Designing an antibody against a dioxygenase ferredoxin subunit

The surface this antibody Fv covers has an acidic stretch, running from a short helix into a strand, beside loops that display tryptophan, leucine, histidine and asparagine. It belongs to the ferredoxin subunit of bifunctional 3-phenylpropionate/cinnamic acid dioxygenase. All structures and binding effects here are computed, not measured.

Target sequence: MTTANGFVRVCALSELEQDTPKRVEVGQTPISIVRTEGEVYAINDICSHANVSLSEGEVEGCQIECWLHGSSFDLRTGKPSGLPATQPVPVYPVKIEGDDVLVSVTQES

Starting design: VH: QITLKESGPTLVKPTQTLTLTCTVSGFDLSEDVLHWIRQPPGKALEWLGVILKLAKTLYNAAFMSRLTITKDNSKNQVVLTMNNMDPVDTATYYCARFWDGPPSEFYWGQGTLVTVSS VL: DIQMTQSPSSLSASVGDRVTITCKASQDVGSQLAWYQQKPGKAPKLLIYDSSKLKTGVPDRFSGSGYGTDFTFTISSLQPEDIATYFCQQGYSRPLTFGQGTKLEIK

The two are predicted to dock like this:
């Protein structure tokens, strides 16, 4: 389901477990959906440093850590928050409408 | 200069517990992750697990019931413990760091062969 | 777990020959596939990453291609120093999994 702003429904809010990333696809864009600290975030699922799935990593606070090399990214901004990564990962706007989680992939932060 | 070195017994009897130590130098273990990977003779490499910066561990499900990885940042050591060893666990055991380089890749220790036999 | 199946398991070829090894993943791994060379008693050495990218310093007679589930590794003109076992590795998901290897010998 797509809204006027290019938002696409990716999953149910009730499907999201606290601190457990869920990988979804919008078109050819893989996205990690993370529910943590009362908010829902959407970050590109491909770690900028090692090209591995961030959904396979660990969430602590508003950070997601890659399991392969320990790079961390801020879920709000996509900026690296721990070495070795130095490049950001795209983040996407999220809307919650009832039990629907919607994401727009036409914008990158 | 970065080094990783595995140490521990080279011969273990079936049912015994294996303990291997990876001693590192040249980087800050508290800011890094370390993997354990093994290779049975003539067979594929098997990823065992990883210990993250804050000592959280992620294990290969095939081994997680008998595998423990711990670390002591002050000693620059990561320790692998594997219970209930069996002859099929005979392998070269490596600790490895995945880190920068063009491209980023594993930096392997020299490996230590552990033989499990009566 | 993602199973990686290599073909052939062993290969004998002459210096100067073109050598091809294939790797098949049990599910789509995109381009997240690497090729390694391993000589007896040594840790693996990375040759190819991201399916087709040559690691700096690796001779350009080595190449890789593929996407999704079917991957190919090629040595365009075999040299005596290329005697080794070669294997693929997927980096798409935990656990990392490796091909069983192809042992390459010179006739």
């Amino acid at each position: 389901m797509t809204t006027a702003n290019g938002f696409v429904r990716v999953c149910a809010l009730s499907e999201l477990e606290q601190d457990t990333p869920k990988r979804v696809e919008v078109g050819q864009t893989p996205i990690s959906i993370v529910r943590t600290e009362g908010e829902v975030y959407a970050i590109n699922d491909i770690c900028s440093h090692a090209n591995v799935s961030l959904s396979e990593g660990e969430v602590e606070g508003c950070q997601i850590e890659c399991w392969l090399h320990g790079s961390s990214f801020d879920l709000r901004t996509g900026k690296p928050s721990g070495l070795p990564a130095t490049q950001p990962v795209p983040v996407y706007p999220v809307k919650i409408e009832g039990d629907d989680v919607l994401v727009s992939v036409t914008q990158e932060s | 200069q970065i080094t990783l070195k595995e140490s521990g017994p080279t011969l273990v009897k079936p049912t015994q517990t294996l303990t291997l130590t990876c001693t590192v130098s040249g980087f800050d273990l508290s800011e890094d992750v370390l993997h354990w990977i093994r290779q049975p003779p003539g067979k594929a490499l098997e990823w065992l697990g990883v210990i993250l910066k804050l000592a959280k561990t992620l294990y290969n499900a095939a081994f997680m019931s008998r595998l423990t990885i711990t670390k002591d940042n002050s000693k620059n050591q990561v320790v692998l413990t594997m219970n209930n060893m069996d002859p099929v666990d005979t392998a070269t055991y490596y600790c490895a760091r995945f880190w920068d380089g063009p491209p980023s890749e594993f930096y392997w220790g020299q490996g230590t062969l552990v033989t499990v036999s009566s | 777990d993602i199973q990686m199946t290599q073909s052939p398991s062993s290969l004998s070829a002459s210096v100067g020959d073109r050598v091809t090894i294939t790797c098949k993943a049990s599910q789509d791994v995109g381009s997240q596939l690497a090729w390694y060379q391993q000589k007896p008693g040594k840790a693996p050495k990375l040759l190819i990453y991201d399916s087709s990218k040559l690691k700096t310093g690796v001779p350009d007679r080595f190449s890789g291609s593929g996407y999704g589930t079917d991957f190919t590794f090629t040595i365009s003109s075999l040299q005596p120093e290329d005697i080794a076992t070669y294997f693929c590795q997927q980096g798409y998901s935990r656990p990392l999994t490796f091909g069983q290897g192809t042992k390459l010998e010179i006739k």

Numbering is sequential along each chain. Binder residues carry VH or VL, and unlabelled residues are the target's. Initially, VH His35, Trp47, Leu52 and Leu58 surround Trp67, while salt bridges join VH Lys56 to Glu58 and VL Arg94 to Glu56. Each variant is made from and compared with the template, the best design so far.

VH S104L with VL R94S is predicted to be neutral, so the template stays. VH Leu104 loses serine's hydrogen bond to His49. VL Ser94 replaces the Glu56 salt bridge with a hydrogen bond and still rests against Trp67, suggesting that the positive charge is dispensable.

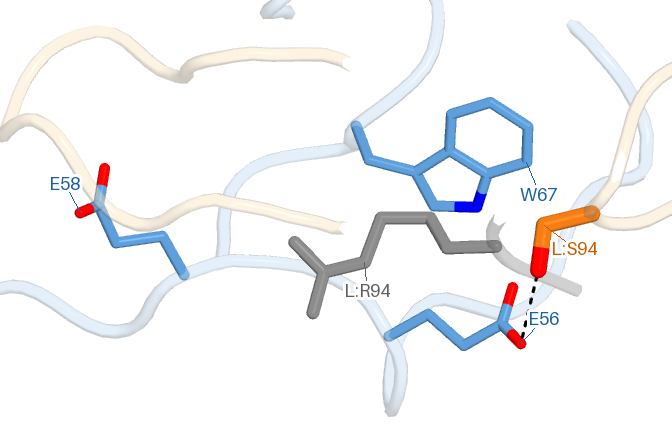
VL R94S beside Glu56, Glu58 and Trp67, with the old side chain gray, the new one orange and target residues blue. Here and below, any dashes link polar atoms that lie close in one sampled model; the text counts only contacts that most of the models share.

Pairing VH K56S with VL S31G leaves the score about level, and neither is kept. VH Ser56 still lies against Glu58 but cannot form lysine's salt bridge, while VL position 31 only grazes Asn51 either way. This charge pair also appears nonessential.

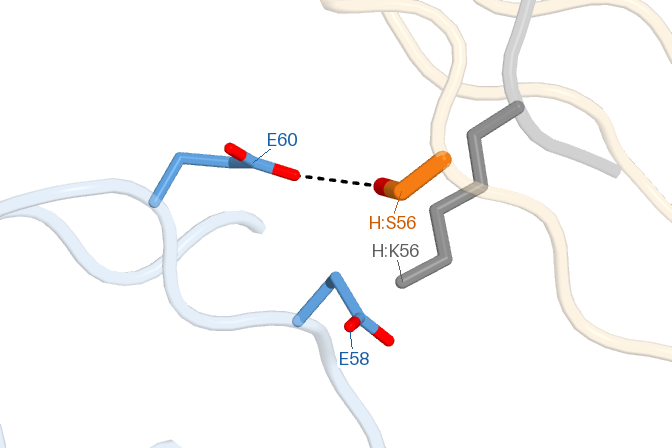
VH K56S with Glu58 and Glu60.

VH K53L, VH S104Y and VL D50Y together are predicted to be strongly deleterious and are discarded. In the template, VH Lys53 hydrogen-bonds to the Gly70 and Leu83 backbones, VH Ser104 to His49, and VL Asp50 to Asn51. The variant cannot be placed reliably on the target, so its contacts are unknown and no single mutation can be blamed.

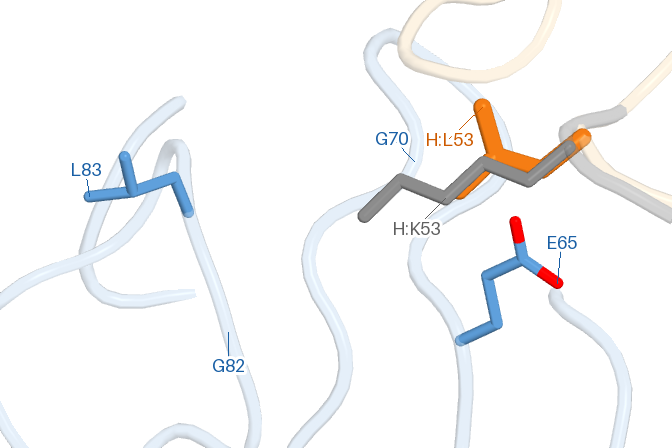
VH K53L with Glu65, Gly70, Gly82 and Leu83.

With VH A55G and VL G91L, the modelled interaction gets stronger, and both enter the template. VH Gly55 now brushes Glu58, and VL Leu91 adds a light touch on Leu68. The binder shifts, so VH Lys53 leaves Gly70 while VH Leu54 meets Glu58 through packing and a backbone hydrogen bond. Glycine may let the loop settle against the strand, though the mutations are not tested separately.

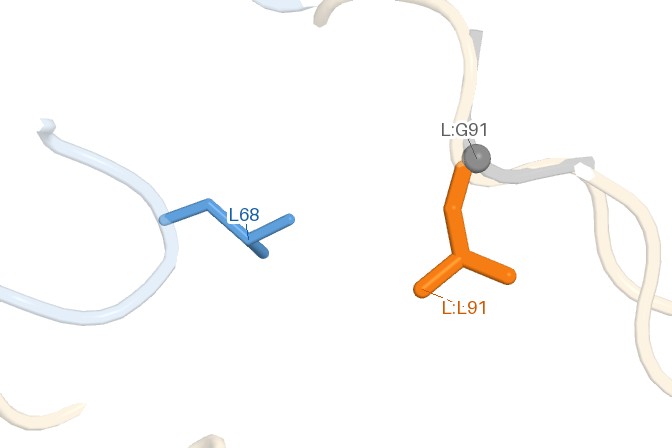
VL G91L near Leu68, with the old binder laid onto the new pose.

The variant carrying VH L58Y and VL Y92T is far inferior by the score and is dropped. VH position 58 exchanges packing on Trp67 for a hydrogen bond to the Gly57 backbone. VL Thr92 makes only glancing contacts where tyrosine packed and hydrogen-bonded with Asn51. The binder moves, and VH Leu54 loses its bond to Glu58. Any of these losses could contribute.

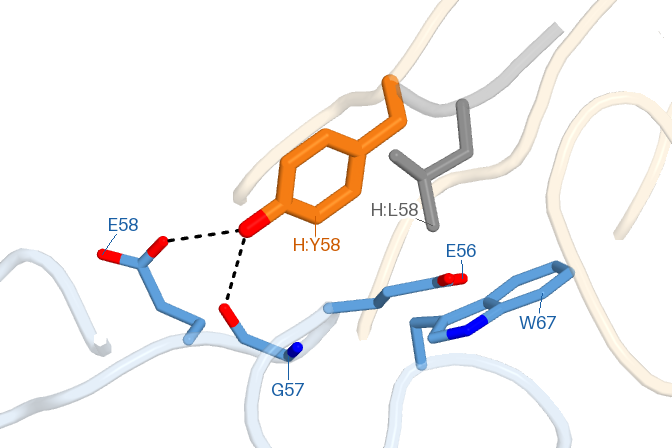
VH L58Y with Glu56, Gly57, Glu58 and Trp67.

VH F98I alone is predicted to impair binding, so phenylalanine stays. Isoleucine still touches Leu68 and His69, but the binder repositions and VH Leu54 comes away from Glu58. The flat ring may support the overall orientation better than a branched side chain does.

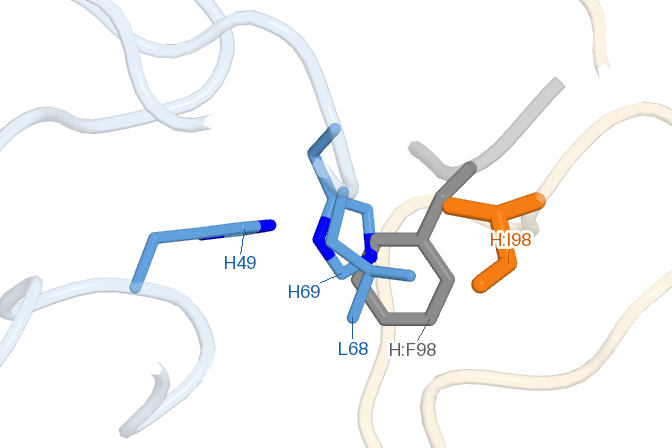
VH F98I with His49, Leu68 and His69.

Combining VH L52V, VH D100Y and VL L91D makes the modelled interaction much weaker, and the template stands. VH Val52 trades Gly57 for Glu65, and VH Tyr100 lacks aspartate's His49 hydrogen bond and Pro84 contact. VL Asp91 presses a charge against hydrophobic Leu68, plausibly at a cost in lost hydration, though its share is uncertain.

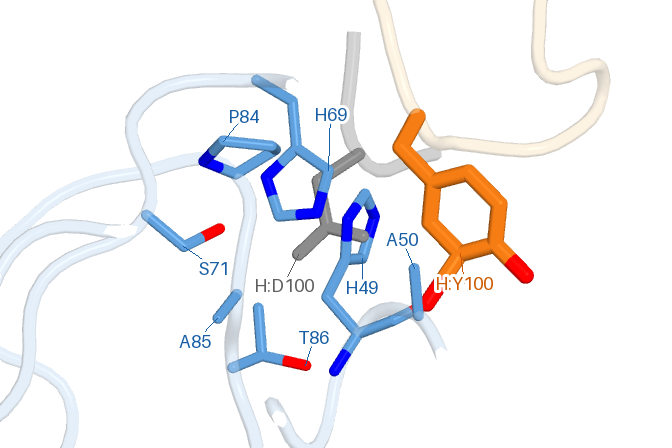
VH D100Y with His49, His69, Pro84 and nearby target residues.

VH H35W plus VH K56N is predicted to impair binding severely, and both are left behind. VH Trp35 keeps touching Trp67 and Leu68 but loses histidine's hydrogen bond to the Leu68 backbone. VH Asn56 bonds to Glu58 but gives up lysine's bonds to the Glu56 and Gly57 backbones. Extra bulk at one site or shorter reach at the other may be responsible.

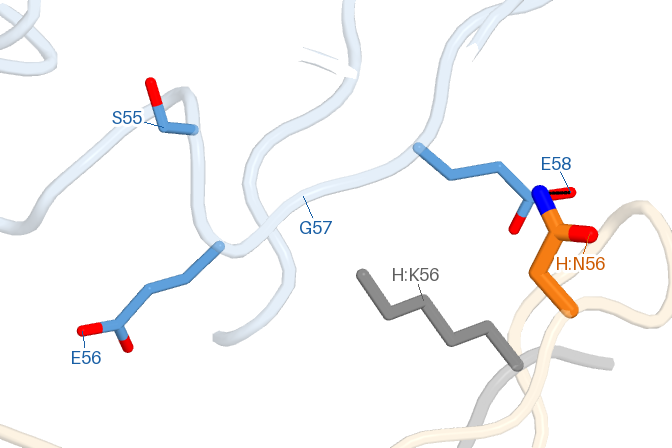
VH K56N with Ser55, Glu56, Gly57 and Glu58.

VH V33K, VH D100Y and VL G30R are jointly predicted to be beneficial, giving a new template. VH position 33 moves from His69 and Gly70 to Trp67 and Leu68, where lysine's long hydrocarbon stem can pack. VH Tyr100 leaves His49 but keeps His69, and VL Arg30 reaches the Ser48 backbone, where glycine had no stable contact.

The binder also resettles. VH His35 leaves Trp67 and Leu68, VH Val50 meets Trp67, VH Lys53 pairs with Glu65, and the VH Gly55 backbone bonds to Glu58. Credit belongs to the combination, especially as VH D100Y also appeared in a much poorer variant.

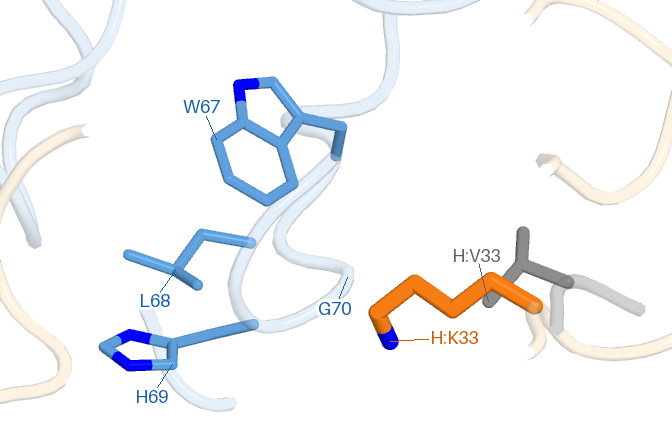
VH V33K with Trp67, Leu68, His69 and Gly70, with the old binder laid onto the new pose.

On its own, VH V50F is far inferior by the score, so valine remains. Both side chains contact Trp67, but with phenylalanine present, VH Lys33 abandons Trp67 and Leu68 for a salt bridge with Glu65. The ring probably crowds this lysine out, and the new charge pairing does not appear to compensate.

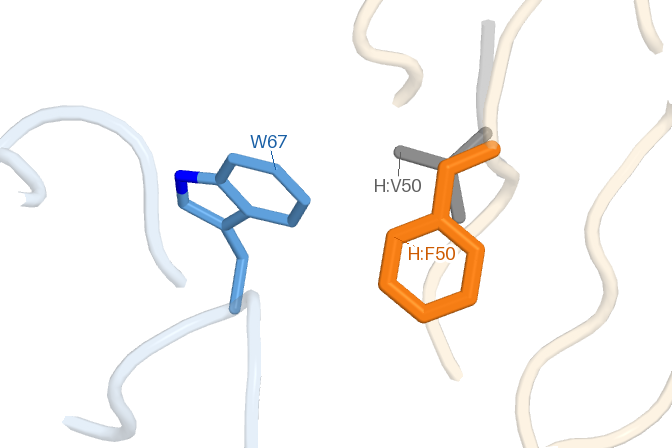
VH V50F with Trp67.

VL Q32L with VL Y92I leaves predicted binding essentially unchanged, and neither is adopted. VL Leu32 substitutes packing for glutamine's hydrogen bonds to His49 and His69. VL Ile92 preserves tyrosine's contacts with Ala50 and Asn51, including a backbone-to-backbone hydrogen bond that needs no aromatic ring.

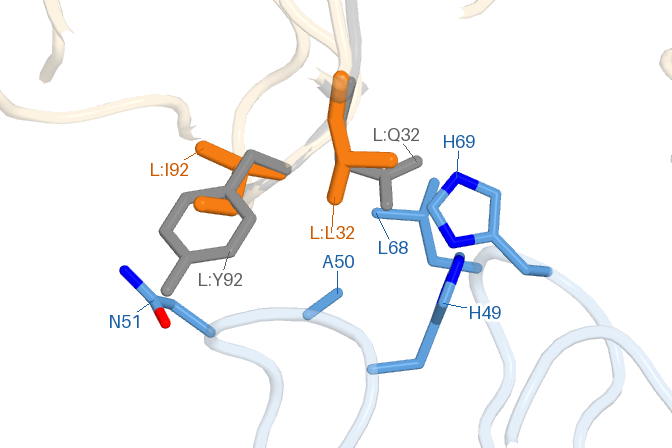
VL Y92I and VL Q32L with His49, Ala50, Asn51, Leu68 and His69.

For VL Y92L with VL L96G, the prediction is neutral and the template holds. VL Leu92 likewise retains the Ala50 and Asn51 contacts. VL Gly96 gives up leucine's contact with Leu68, which seems expendable in this setting.

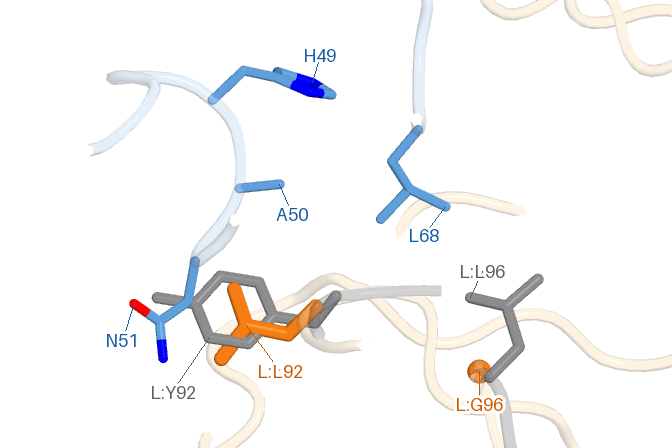
VL Y92L and VL L96G with His49, Ala50, Asn51 and Leu68.

VH L54K is about equal to the template by the score and is not carried forward. Lysine keeps the Glu58 contacts and adds a Glu60 salt bridge and a hydrogen bond to the Val59 backbone, while VH Gly55 loses its bond to Glu58. The gains and the loss may cancel, and exposed salt bridges often contribute little.

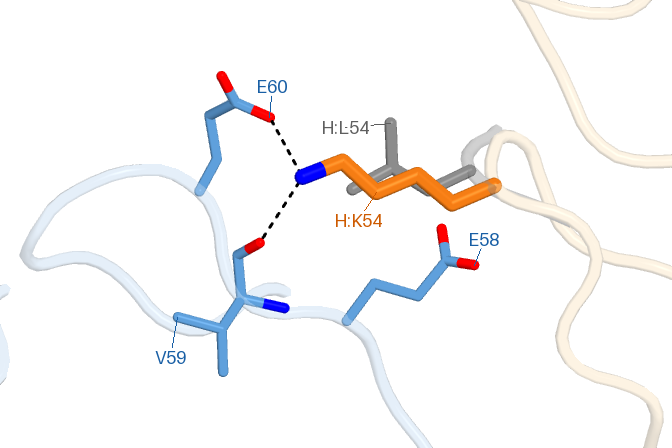
VH L54K with Glu58, Val59 and Glu60.

VL R94G is predicted to improve binding and joins the template. Arginine's salt bridge to Glu56 and its packing on Glu56 and Trp67 give way to faint contacts with Asn51 and Trp67. Elsewhere, VH Leu54 reaches Glu60 and VL Gln32 bonds to the His49 backbone. These contacts do not clearly explain the gain, though less crowding or a more adaptable loop might.

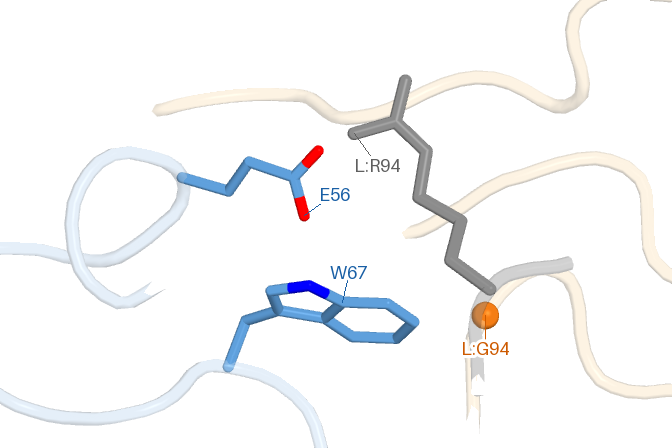
VL R94G with Glu56 and Trp67.

With VH V50W, VH Y100V and VL S93K, the modelled interaction gets much weaker, and none is retained. VH Val100 loses Pro84, and VL Lys93 loses serine's bond to the Asn51 backbone. VH Trp50 touches Trp67 and Leu68, while VH Lys33 again leaves Trp67. This echoes VH V50F and suggests crowding, although the other mutations may contribute.

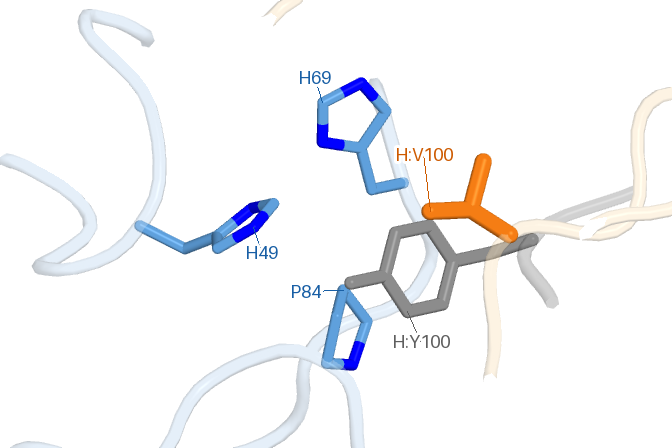
VH Y100V with His49, His69 and Pro84.

The best design overall carries VH V33K, A55G and D100Y with VL G30R, G91L and R94G. It is far superior to the start by the score, and its interface is predicted with confidence.

Final design: VH: QITLKESGPTLVKPTQTLTLTCTVSGFDLSEDKLHWIRQPPGKALEWLGVILKLGKTLYNAAFMSRLTITKDNSKNQVVLTMNNMDPVDTATYYCARFWYGPPSEFYWGQGTLVTVSS VL: DIQMTQSPSSLSASVGDRVTITCKASQDVRSQLAWYQQKPGKAPKLLIYDSSKLKTGVPDRFSGSGYGTDFTFTISSLQPEDIATYFCQQLYSGPLTFGQGTKLEIK

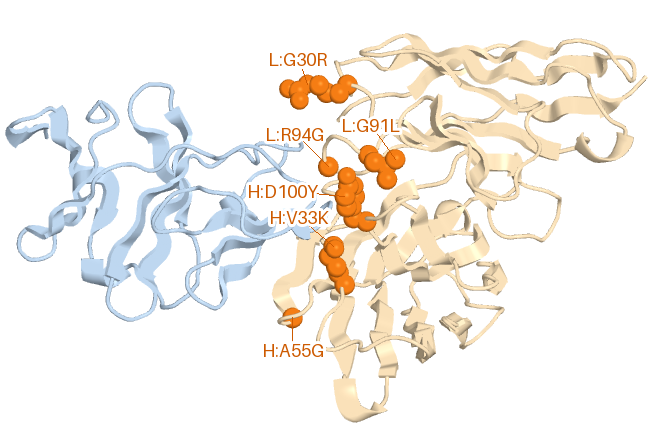
The whole final complex, with the target pale blue, the binder pale orange and side chains that differ from the start as orange spheres.

The predictions favor a binder that encloses Trp67 without crowding it, using VH Trp47, Leu52 and Leu58, the long VH Lys33 and the small VH Val50. Along the acidic stretch, they favor backbone hydrogen bonds from VH residues 53 to 56 to Glu58. In that loop, VH Gly55 offers flexibility, VH Lys53 pairs with Glu60 and Glu65, and VH Lys56 reaches the target's backbone.

At His69, the preferred model places the aromatic rings of VH Phe98 and Tyr100, with only the former tested alone. VL positions 92 and 93 hold Asn51, and tyrosine, isoleucine and leucine all appear acceptable at VL 92. Glycine is favored over arginine at VL 94.

The predictions argue against a large aromatic at VH 50 or isoleucine at VH 98 and, less certainly, against a negative charge at VL 91 beside Leu68. They give little reason to add salt bridges for their own sake, since even on this acidic surface, close fit and backbone hydrogen bonds appear to matter more.